# Shaping a nanobody against an Enterococcus iron-sulfur cluster biosynthesis family protein

Target sequence, possibly one domain of the protein: MRILLDEAAKAKLLSYLGSDKVLLLTFEDGVGPYSQHAMIHMQTQFSINIISSKMEKNDYNEKIPSEIGDFWIKGYSKEELQEELRIKFNPRLSTFSLSGEGGMIDDNLGLIDFTKN

Starting nanobody: EVQLVESGGGLVQAGGSLRLSCAASGFPSNILAMTWYRQAPGKEREWVAAILDTGSAFYADSVKGRFTISRDNSKNTVYLQMNSLKPEDTAVYYCNVITRRGSYGVENYWGQGTQVTVSS

Backbone model:
Amino acid sequence: MRILLDEAAKAKLLSYLGSDKVLLLTFEDGVGPYSQHAMIHMQTQFSINIISSKMEKNDYNEKIPSEIGDFWIKGYSKEELQEELRIKFNPRLSTFSLSGEGGMIDDNLGLIDFTKN
Amino acid sequence: EVQLVESGGGLVQAGGSLRLSCAASGFPSNILAMTWYRQAPGKEREWVAAILDTGSAFYADSVKGRFTISRDNSKNTVYLQMNSLKPEDTAVYYCNVITRRGSYGVENYWGQGTQVTVSS
Repeated sequence: MRILLDEAAKAKLLSYLGSDKVLLLTFEDGVGPYSQHAMIHMQTQFSINIISSKMEKNDYNEKIPSEIGDFWIKGYSKEELQEELRIKFNPRLSTFSLSGEGGMIDDNLGLIDFTKN
Repeated sequence: EVQLVESGGGLVQAGGSLRLSCAASGFPSNILAMTWYRQAPGKEREWVAAILDTGSAFYADSVKGRFTISRDNSKNTVYLQMNSLKPEDTAVYYCNVITRRGSYGVENYWGQGTQVTVSS
């Protein structure tokens, strides 16, 4: 598996990163410390999370490489993902999207920086 | 060793222009992005503009159309052309360089900052 980033998404995410930061791609099923909401209305939902390297990620046991570093995932959420993933950012709407070779996965992919809390 | 050298700050009247420079040296390879941040007294540091290794440039809404970021790839130097300056642009401007860190992450490097003061 790999994640490709469009230029806008790369620029946006790089502004949150540093040597002590970890990227997560969180399946929003209510499991683990970083899932904010369970899925509503049978929609598949993910979020991008920024956490500190010292913060717990026990549920995040698999990783997906990208050009800006690995995204850690809850391993079972692979069933909702595909082999070639693409994250795009729309700067006018301030929204991300997640798609794969089979099409759109989540057209309203959130970003939550847990290092600011 | 890694060095970031910022220059071009100063005092300017509203409506005026300044050009900031940041020269980066001592990096082992592949700069992913070069970025300008600013911090006004009593405020949090704010992202201003970035240029990626591909040459793609991005701007905060507050500076779009007035500021232009550019890069000299041969020198690893980034420029910020600031036109139509406003008193609200008064801040310390920081250069930031982002490099790839091994196979799985990034590293951030920060300059010491250069003061920009825009008088009304």

The target site comprises helical residues E7, A8, K10, A11, L14 and S15, loop stretches L17 to S19 and E67 to G69, and strand residues K63 and D70. Numbering runs sequentially along each chain, without an antibody scheme.

All structures and binding outcomes here come from computation, not measurement. Each round changes nanobody residues in the working design, the best so far, and the partners they touch belong to the target.

## Round 1: F58E

F58 in CDR2 rests against target E7, A8 and A11. What happens with glutamate there?

Result: Predicted affinity decreases sharply, and no reliable binding arrangement emerges. The change probably removes useful packing while bringing negative charge near E7.

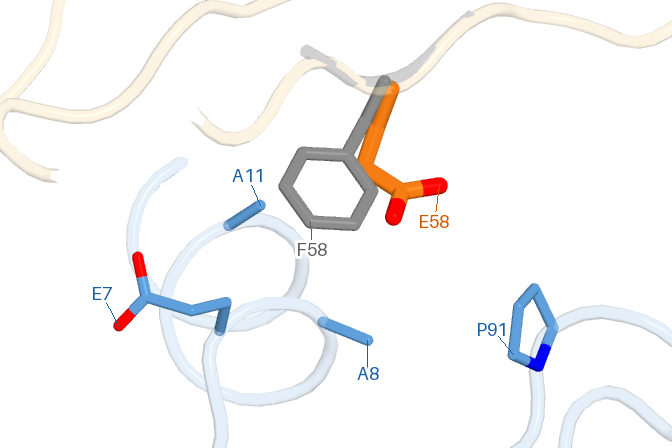
F58E overlaid on the earlier pose, with the old side chain gray, the new orange, and target E7, A8, A11 and P91 blue. Here and below, any dashes link polar atoms that lie close in one sampled model; some don't hold up in repeat predictions, and the text doesn't count them.

## Round 2: L52M, T54I, S56G, R100Y

In CDR2, L52 touches target E7, K10 and A11, T54 hydrogen-bonds to E7, and S56 leans on it. R100 in CDR3 bonds to the E67 backbone. How does replacing all four play out?

Result: The set is predicted to impair binding severely. The nanobody cannot be placed with confidence, so no single cause is identifiable.

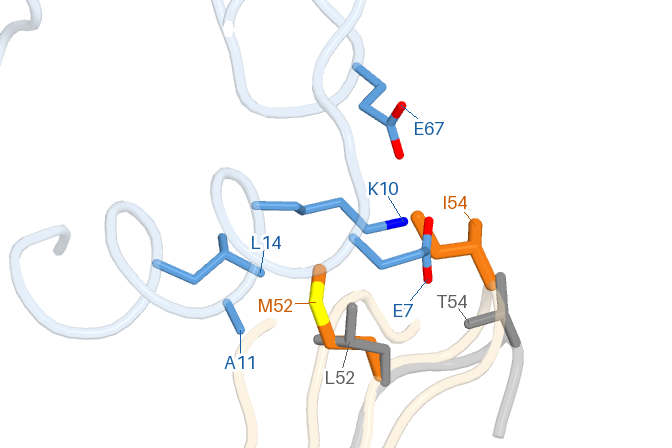
L52M and T54I on the earlier pose, near target E7, K10 and A11.

## Round 3: Y104E

Y104 in CDR3 only grazes target G69 and D70. What does an acid do here?

Result: Predicted affinity increases, and Y104E enters the working design. E104 forms a salt bridge with target K63 and a backbone-to-backbone hydrogen bond with D70. These gains apparently outweigh the repulsion from D70's negative charge.

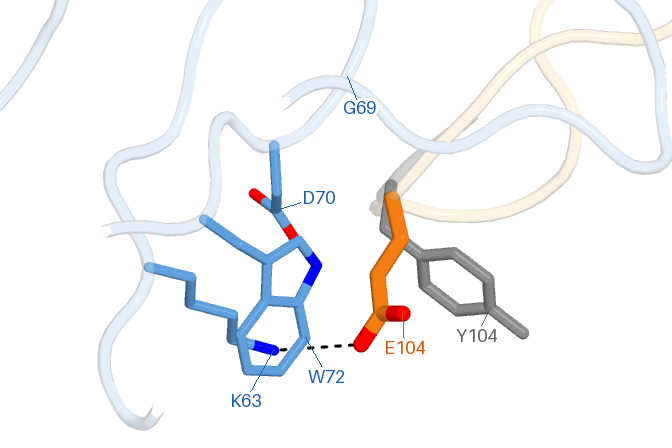
Y104E beside target K63, G69 and D70.

## Round 4: L52Q, F58N, I98F, G105D

L52 and F58 cover the target helix around A11. In CDR3, I98 touches target L14, while G105 skims I68 and G69. What follows from three polar replacements and a new ring?

Result: Predicted affinity decreases greatly. The nanobody shifts, with Q52 bonding to the target I68 backbone and F98 meeting K10, A11 and L14. Losing the hydrophobic CDR2 pair may release its hold on the helix.

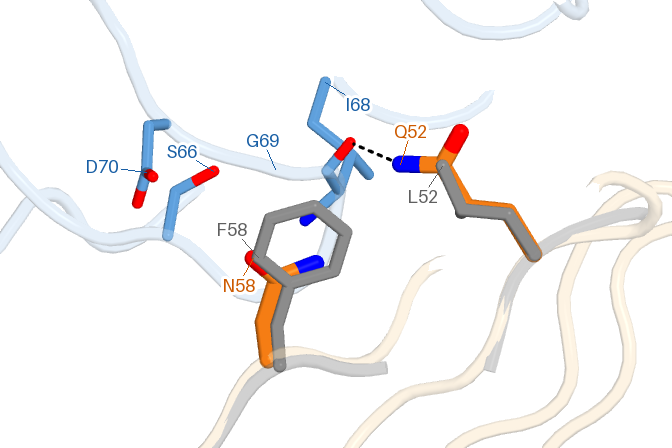
L52Q and F58N near target I68 and G69, with the old binder overlaid on the new pose.

## Round 5: T54S, R100L, N108D

T54 hydrogen-bonds to target E7, while R100 and N108 in CDR3 bond to the backbones of E67 and L17, respectively. Where does changing all three lead?

Result: The trio is predicted to improve binding and is carried forward. S54 keeps the E7 bond, L100 lies against I68, and D108 touches G18 and bonds to the side chain and backbone of S19. Nanobody E107 also bonds to S19 as R101 lets go. This fuller engagement of the loop plausibly helps, though no change is tested alone.

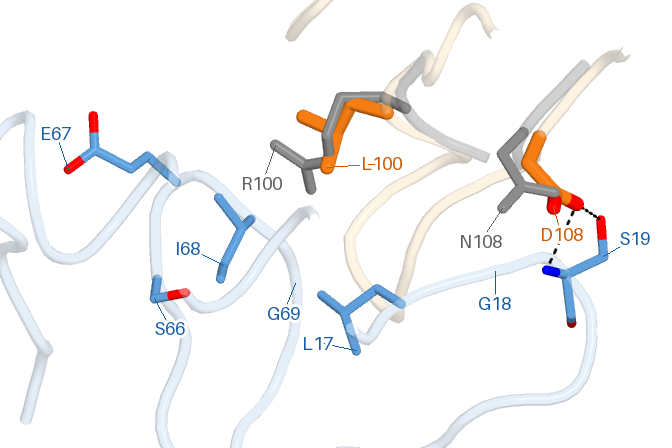
R100L and N108D with target L17 to S19 and E67 to G69.

## Round 6: I98W, E104H, E107Q

I98 contacts target L14, E104 pairs with the D70 backbone, and E107 bonds to S19. What comes of adding bulk and removing two acids?

Result: A large decrease in predicted affinity follows. W98 reaches L14, L17 and G18, but nanobody L32 loses L14 and I68. H104 keeps the backbone bond, while Q107 scarcely reaches S19. Crowding and the lost hydrogen bond could both contribute.

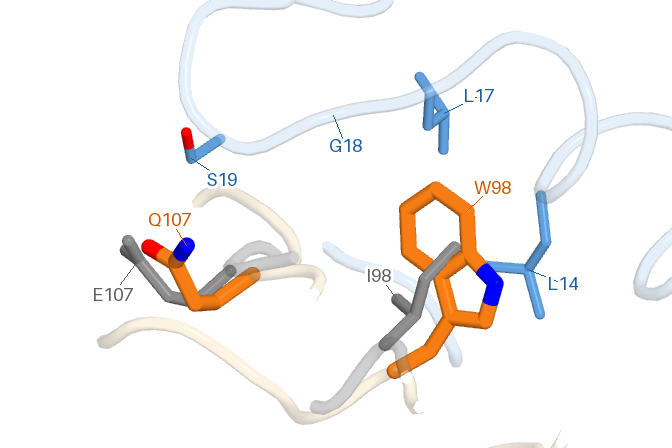
I98W and E107Q near target L14, L17, G18 and S19.

## Round 7: S54Q, I98M, V106I, D108N

S54 bonds to target E7 and D108 to S19. I98 touches L14, and V106 in CDR3 lies on L17 and G18. Do these chemically modest swaps matter?

Result: They are predicted to impair binding strongly. Q54 loses the E7 bond, and N108 hardly meets the loop. New contacts from M98 to L17 and from I106 to the S19 backbone seemingly cannot compensate.

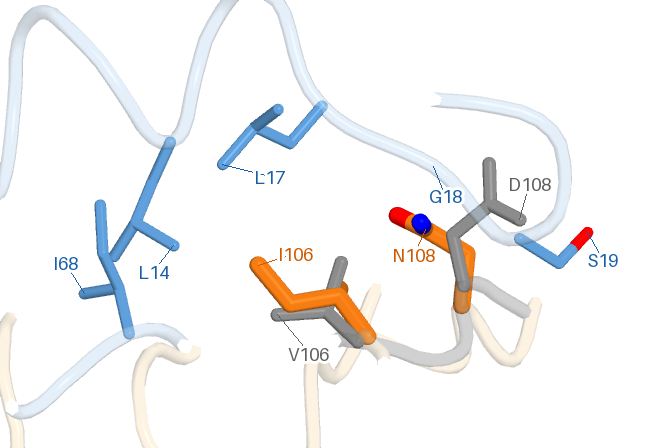
V106I and D108N beside target L17, G18 and S19.

## Round 8: L32S, L52Y, D108Y

L32 in CDR1 touches target L14 and I68, L52 sits on the helix, and D108 holds S19. How do a serine and two tyrosines fare?

Result: Predicted affinity decreases steeply, leaving no dependable model of the complex. Disturbing all three binding loops together may remove too much support.

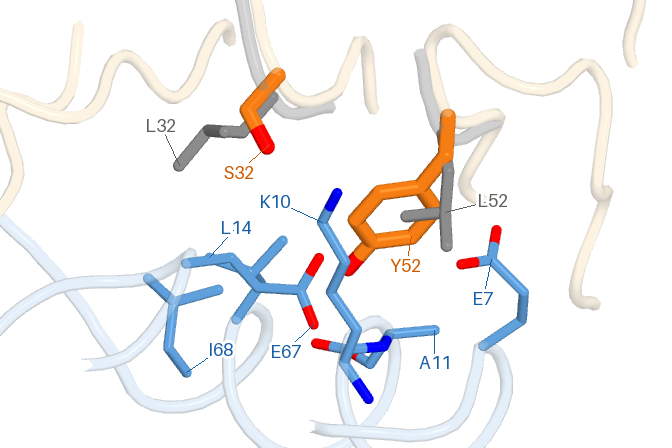
L52Y and L32S on the earlier pose, near target K10, A11, L14 and I68.

## Round 9: F58V

F58 spans target E7, A8 and A11. What if it stays hydrophobic but shrinks to valine?

Result: This change is predicted to impair binding. V58 reaches only A11, and nanobody S56 loses a hydrogen bond to E7. The ring's reach therefore seems to matter beyond its hydrophobicity.

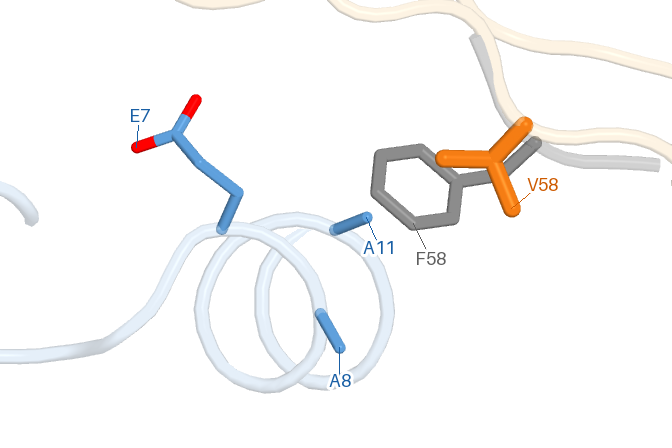
F58V against target E7, A8 and A11.

## Round 10: P28L, I98K, S103G, G105R

P28 in CDR1 has no stable partner. In CDR3, I98 touches target L14, S103 pairs with the D70 backbone, and G105 brushes I68 and G69. What does this more positively charged set do?

Result: Predicted affinity increases, and the working design takes all four changes. K98 keeps the L14 contact and adds a hydrogen bond to the L17 backbone, while L28, G103 and R105 make little or no contact. Lysine's hydrocarbon stem and polar tip may suit this junction of helix and loop, but its contribution is not isolated.

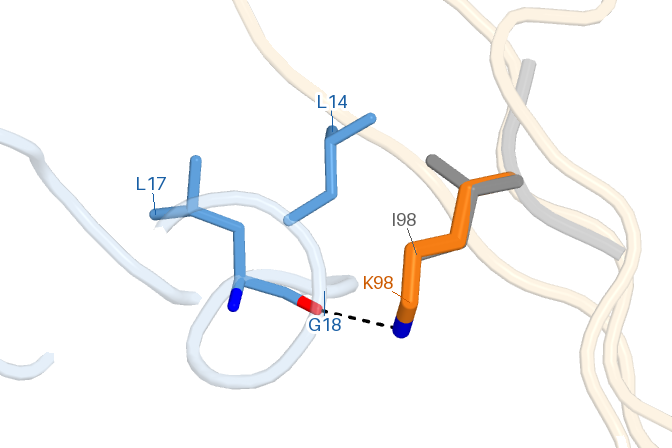
I98K beside target L14, L17 and G18.

## Round 11: L52S, S54R, V106K

L52 lies on the target helix, S54 bonds to E7, and V106 touches L17. What about a serine and two more positive charges?

Result: The combination is predicted to impair binding heavily, and no trustworthy pose is found. Lost hydrophobic packing may outweigh any attraction between R54 and target E7.

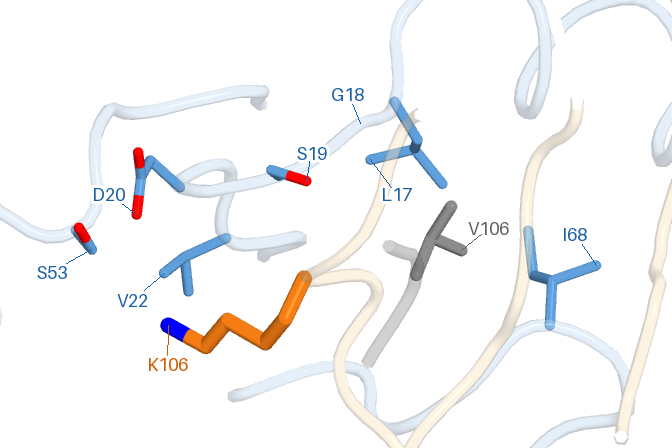
V106K on the earlier pose, near target L17, G18, S19 and D20.

## Round 12: I31V, D53S, T99K

I31, D53 and T99, one from each CDR, have no lasting target contact in the working design. Does replacing them register?

Result: Predicted affinity is essentially unchanged, so the working design stands. The new side chains also stay clear of the target, which probably explains the tolerance.

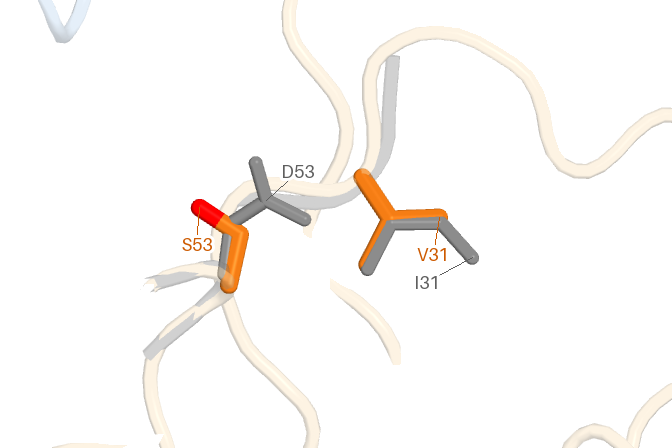
D53S and I31V, with no target residue close enough to draw.

## Round 13: L32E, S54D, G103W

L32 contacts target L14, S54 bonds to E7, and G103 skims G69 and D70. How are two acids and a tryptophan received?

Result: Predicted affinity decreases substantially. E32 gains a salt bridge with K10 but gives up L14, D54 sits near the similarly charged E7, and W103 makes only glancing contact. Repulsion and lost packing likely cost more than the bridge returns.

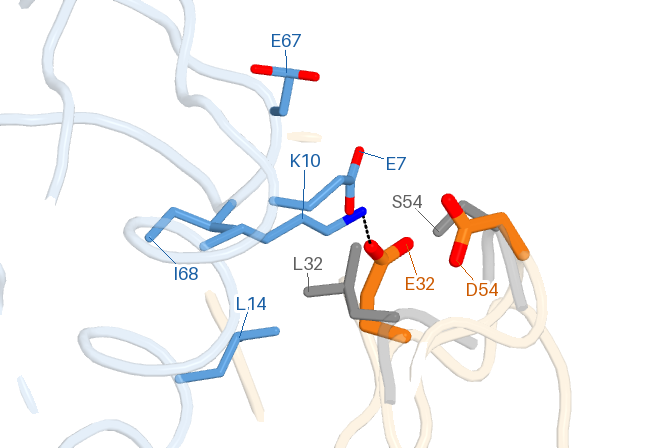
L32E and S54D near target E7, K10 and L14.

## Round 14: S54T, F58A, D108G

S54 bonds to target E7, F58 covers the helix, and D108 engages G18 and S19. What if threonine returns while the other two are trimmed?

Result: Together they are predicted to impair binding greatly. T54 keeps the E7 bond, but A58 loses the helix and G108 retains only a bond from its backbone to S19. The truncations are the likelier causes.

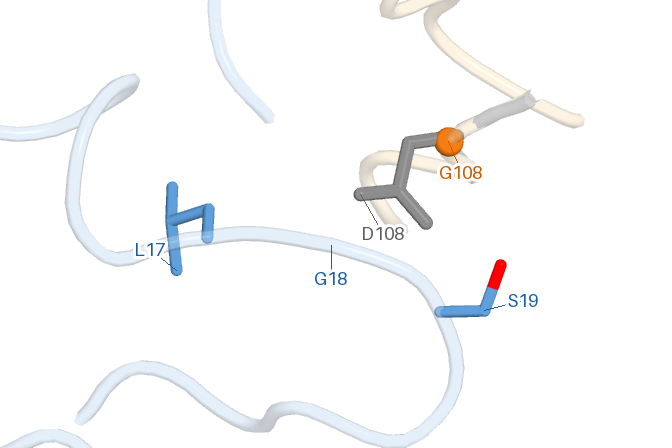
D108G beside target L17, G18 and S19.

## Round 15: F58I, K98M, L100F

F58 meets target E7, A8 and A11, K98 bonds to the L17 backbone, and L100 touches I68. How do three hydrophobic replacements compare?

Result: Predicted affinity decreases by a wide margin. I58 touches only A11, M98 contacts L14 and L17 without the hydrogen bond, and F100 covers I68 and G69. Extra loop packing apparently cannot offset those losses.

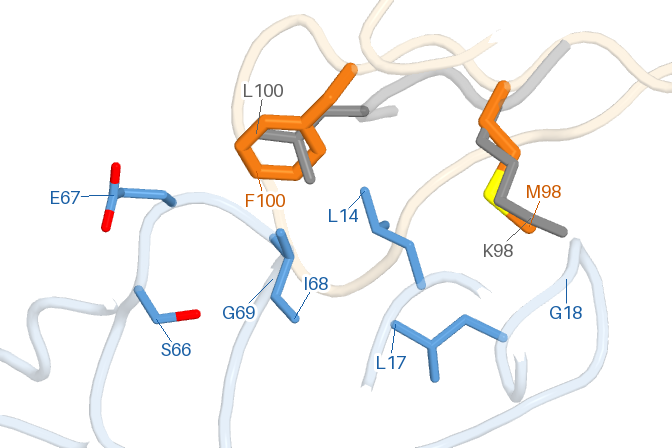
K98M and L100F with target L14, L17, I68 and G69.

## Round 16: L52Y, S54F, R105E

L52 and S54 both meet target E7, while R105 grazes G69. What do two aromatic rings and a charge reversal bring?

Result: The set is predicted to impair binding severely. In a different pose, Y52 meets target F89, P91 and S94, F54 rests on A11 and K12, and E105 forms a salt bridge with K12. The rings together may fit the original arrangement poorly.

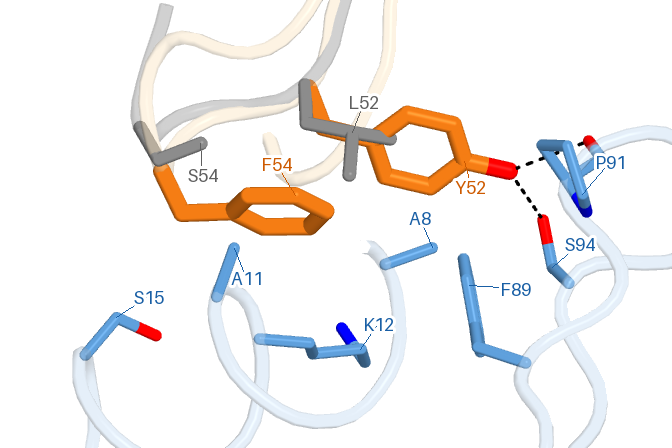
L52Y and S54F near target K12, F89 and P91, with the old binder overlaid on the new pose.

## Round 17: A33L, S56L, L100V

A33 in CDR1 just reaches target L14, S56 hydrogen-bonds to E7, and L100 touches I68. Which way do two leucines and a valine tip the balance?

Result: Predicted affinity decreases. L33 settles against L14 and V100 keeps I68, but L56 cannot bond to E7, and nanobody F58 loses E7 and A8. The disturbance in CDR2 may be responsible.

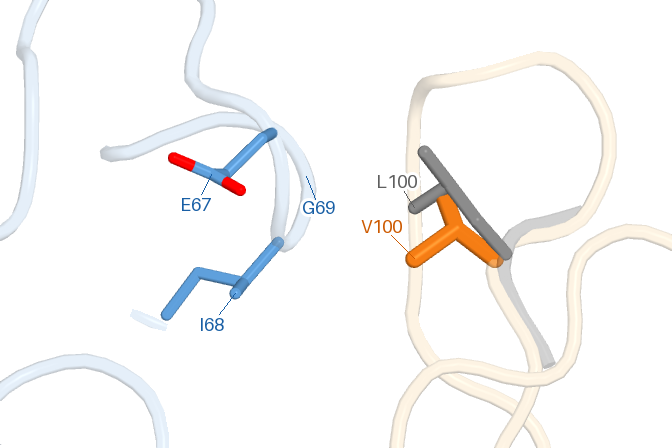
L100V beside target E67, I68 and G69.

## Round 18: L52Y, F58I, E104Y, D108E

L52 and F58 flank target E7 and A11, E104 pairs with K63, and D108 bonds to S19. What happens with changes right across the interface?

Result: These changes are predicted to impair binding. Y52 moves onto A11 and L14, I58 only brushes A11, Y104 lacks the salt bridge, and E108 bonds to S19 through its backbone alone. The contacts do not explain why the loss is milder than in other rounds containing L52Y or F58I.

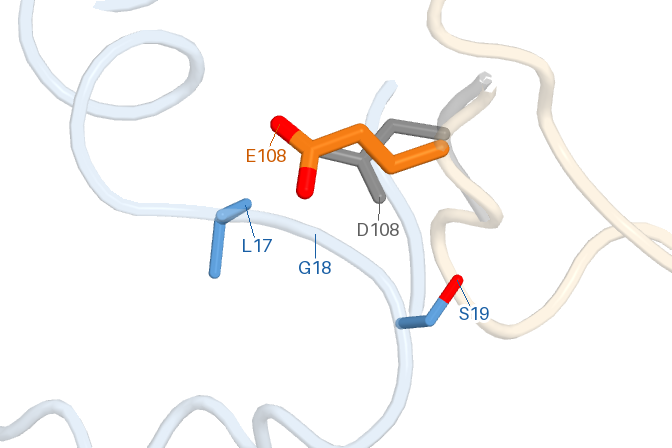
D108E near target L17, G18 and S19.

## Round 19: L32Y

L32 rests on target L14. What does the larger tyrosine do alone?

Result: Predicted affinity decreases sharply. Y32 touches K10, L14 and I68, yet nanobody W47, L52 and D108 lose their packing against target S15, A11 and G18, respectively. The ring may nudge the rest of the interface out of register.

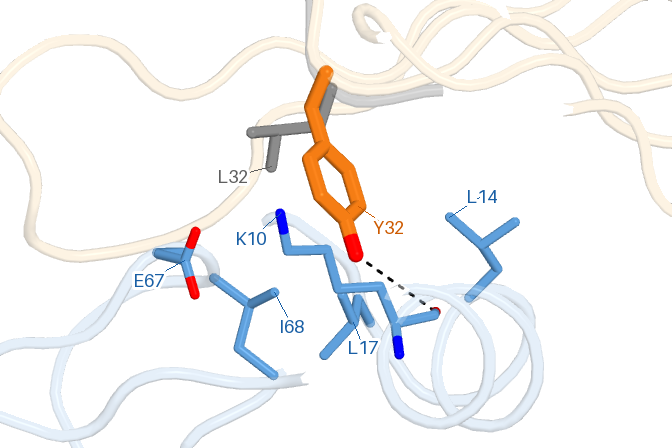
L32Y among target K10, L14 and I68.

## What this target wants from a binder

The best design is the one from round 10, carrying P28L, T54S, I98K, R100L, S103G, Y104E, G105R and N108D. Its interface is modelled with confidence, and predicted affinity increases greatly over the start.

Final nanobody: EVQLVESGGGLVQAGGSLRLSCAASGFLSNILAMTWYRQAPGKEREWVAAILDSGSAFYADSVKGRFTISRDNSKNTVYLQMNSLKPEDTAVYYCNVKTLRGGERVEDYWGQGTQVTVSS

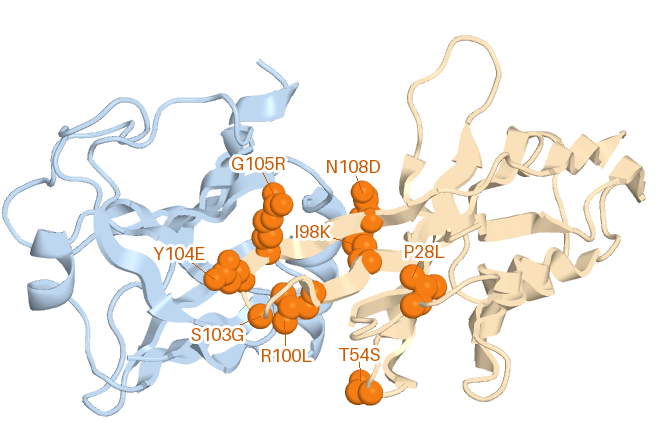
The final complex, with the target pale blue, the nanobody pale orange and changed side chains as orange spheres.

Along the target helix, the predictions favor hydrophobic side chains of matching size: nanobody L32 on L14, L52 on E7, K10 and A11, and F58 across E7, A8 and A11, with framework W47 on S15. Small hydroxyl side chains at nanobody positions 54 and 56 supply hydrogen bonds to E7.

In CDR3, they favor E104 for its salt bridge to target K63, K98 and D108 for hydrogen bonds to the L17 to S19 loop, and L100 and V106 for packing on I68 and L17. Single changes support the preferences at positions 32, 58 and 104, while the rest are inferred from combinations and modelled contacts.

The predictions argue against acids near target E7, smaller residues at nanobody position 58, polar replacements for L52, tyrosine at 32 and giving up D108. A new contact tends to be favored only when the hold on both helix and loop survives it.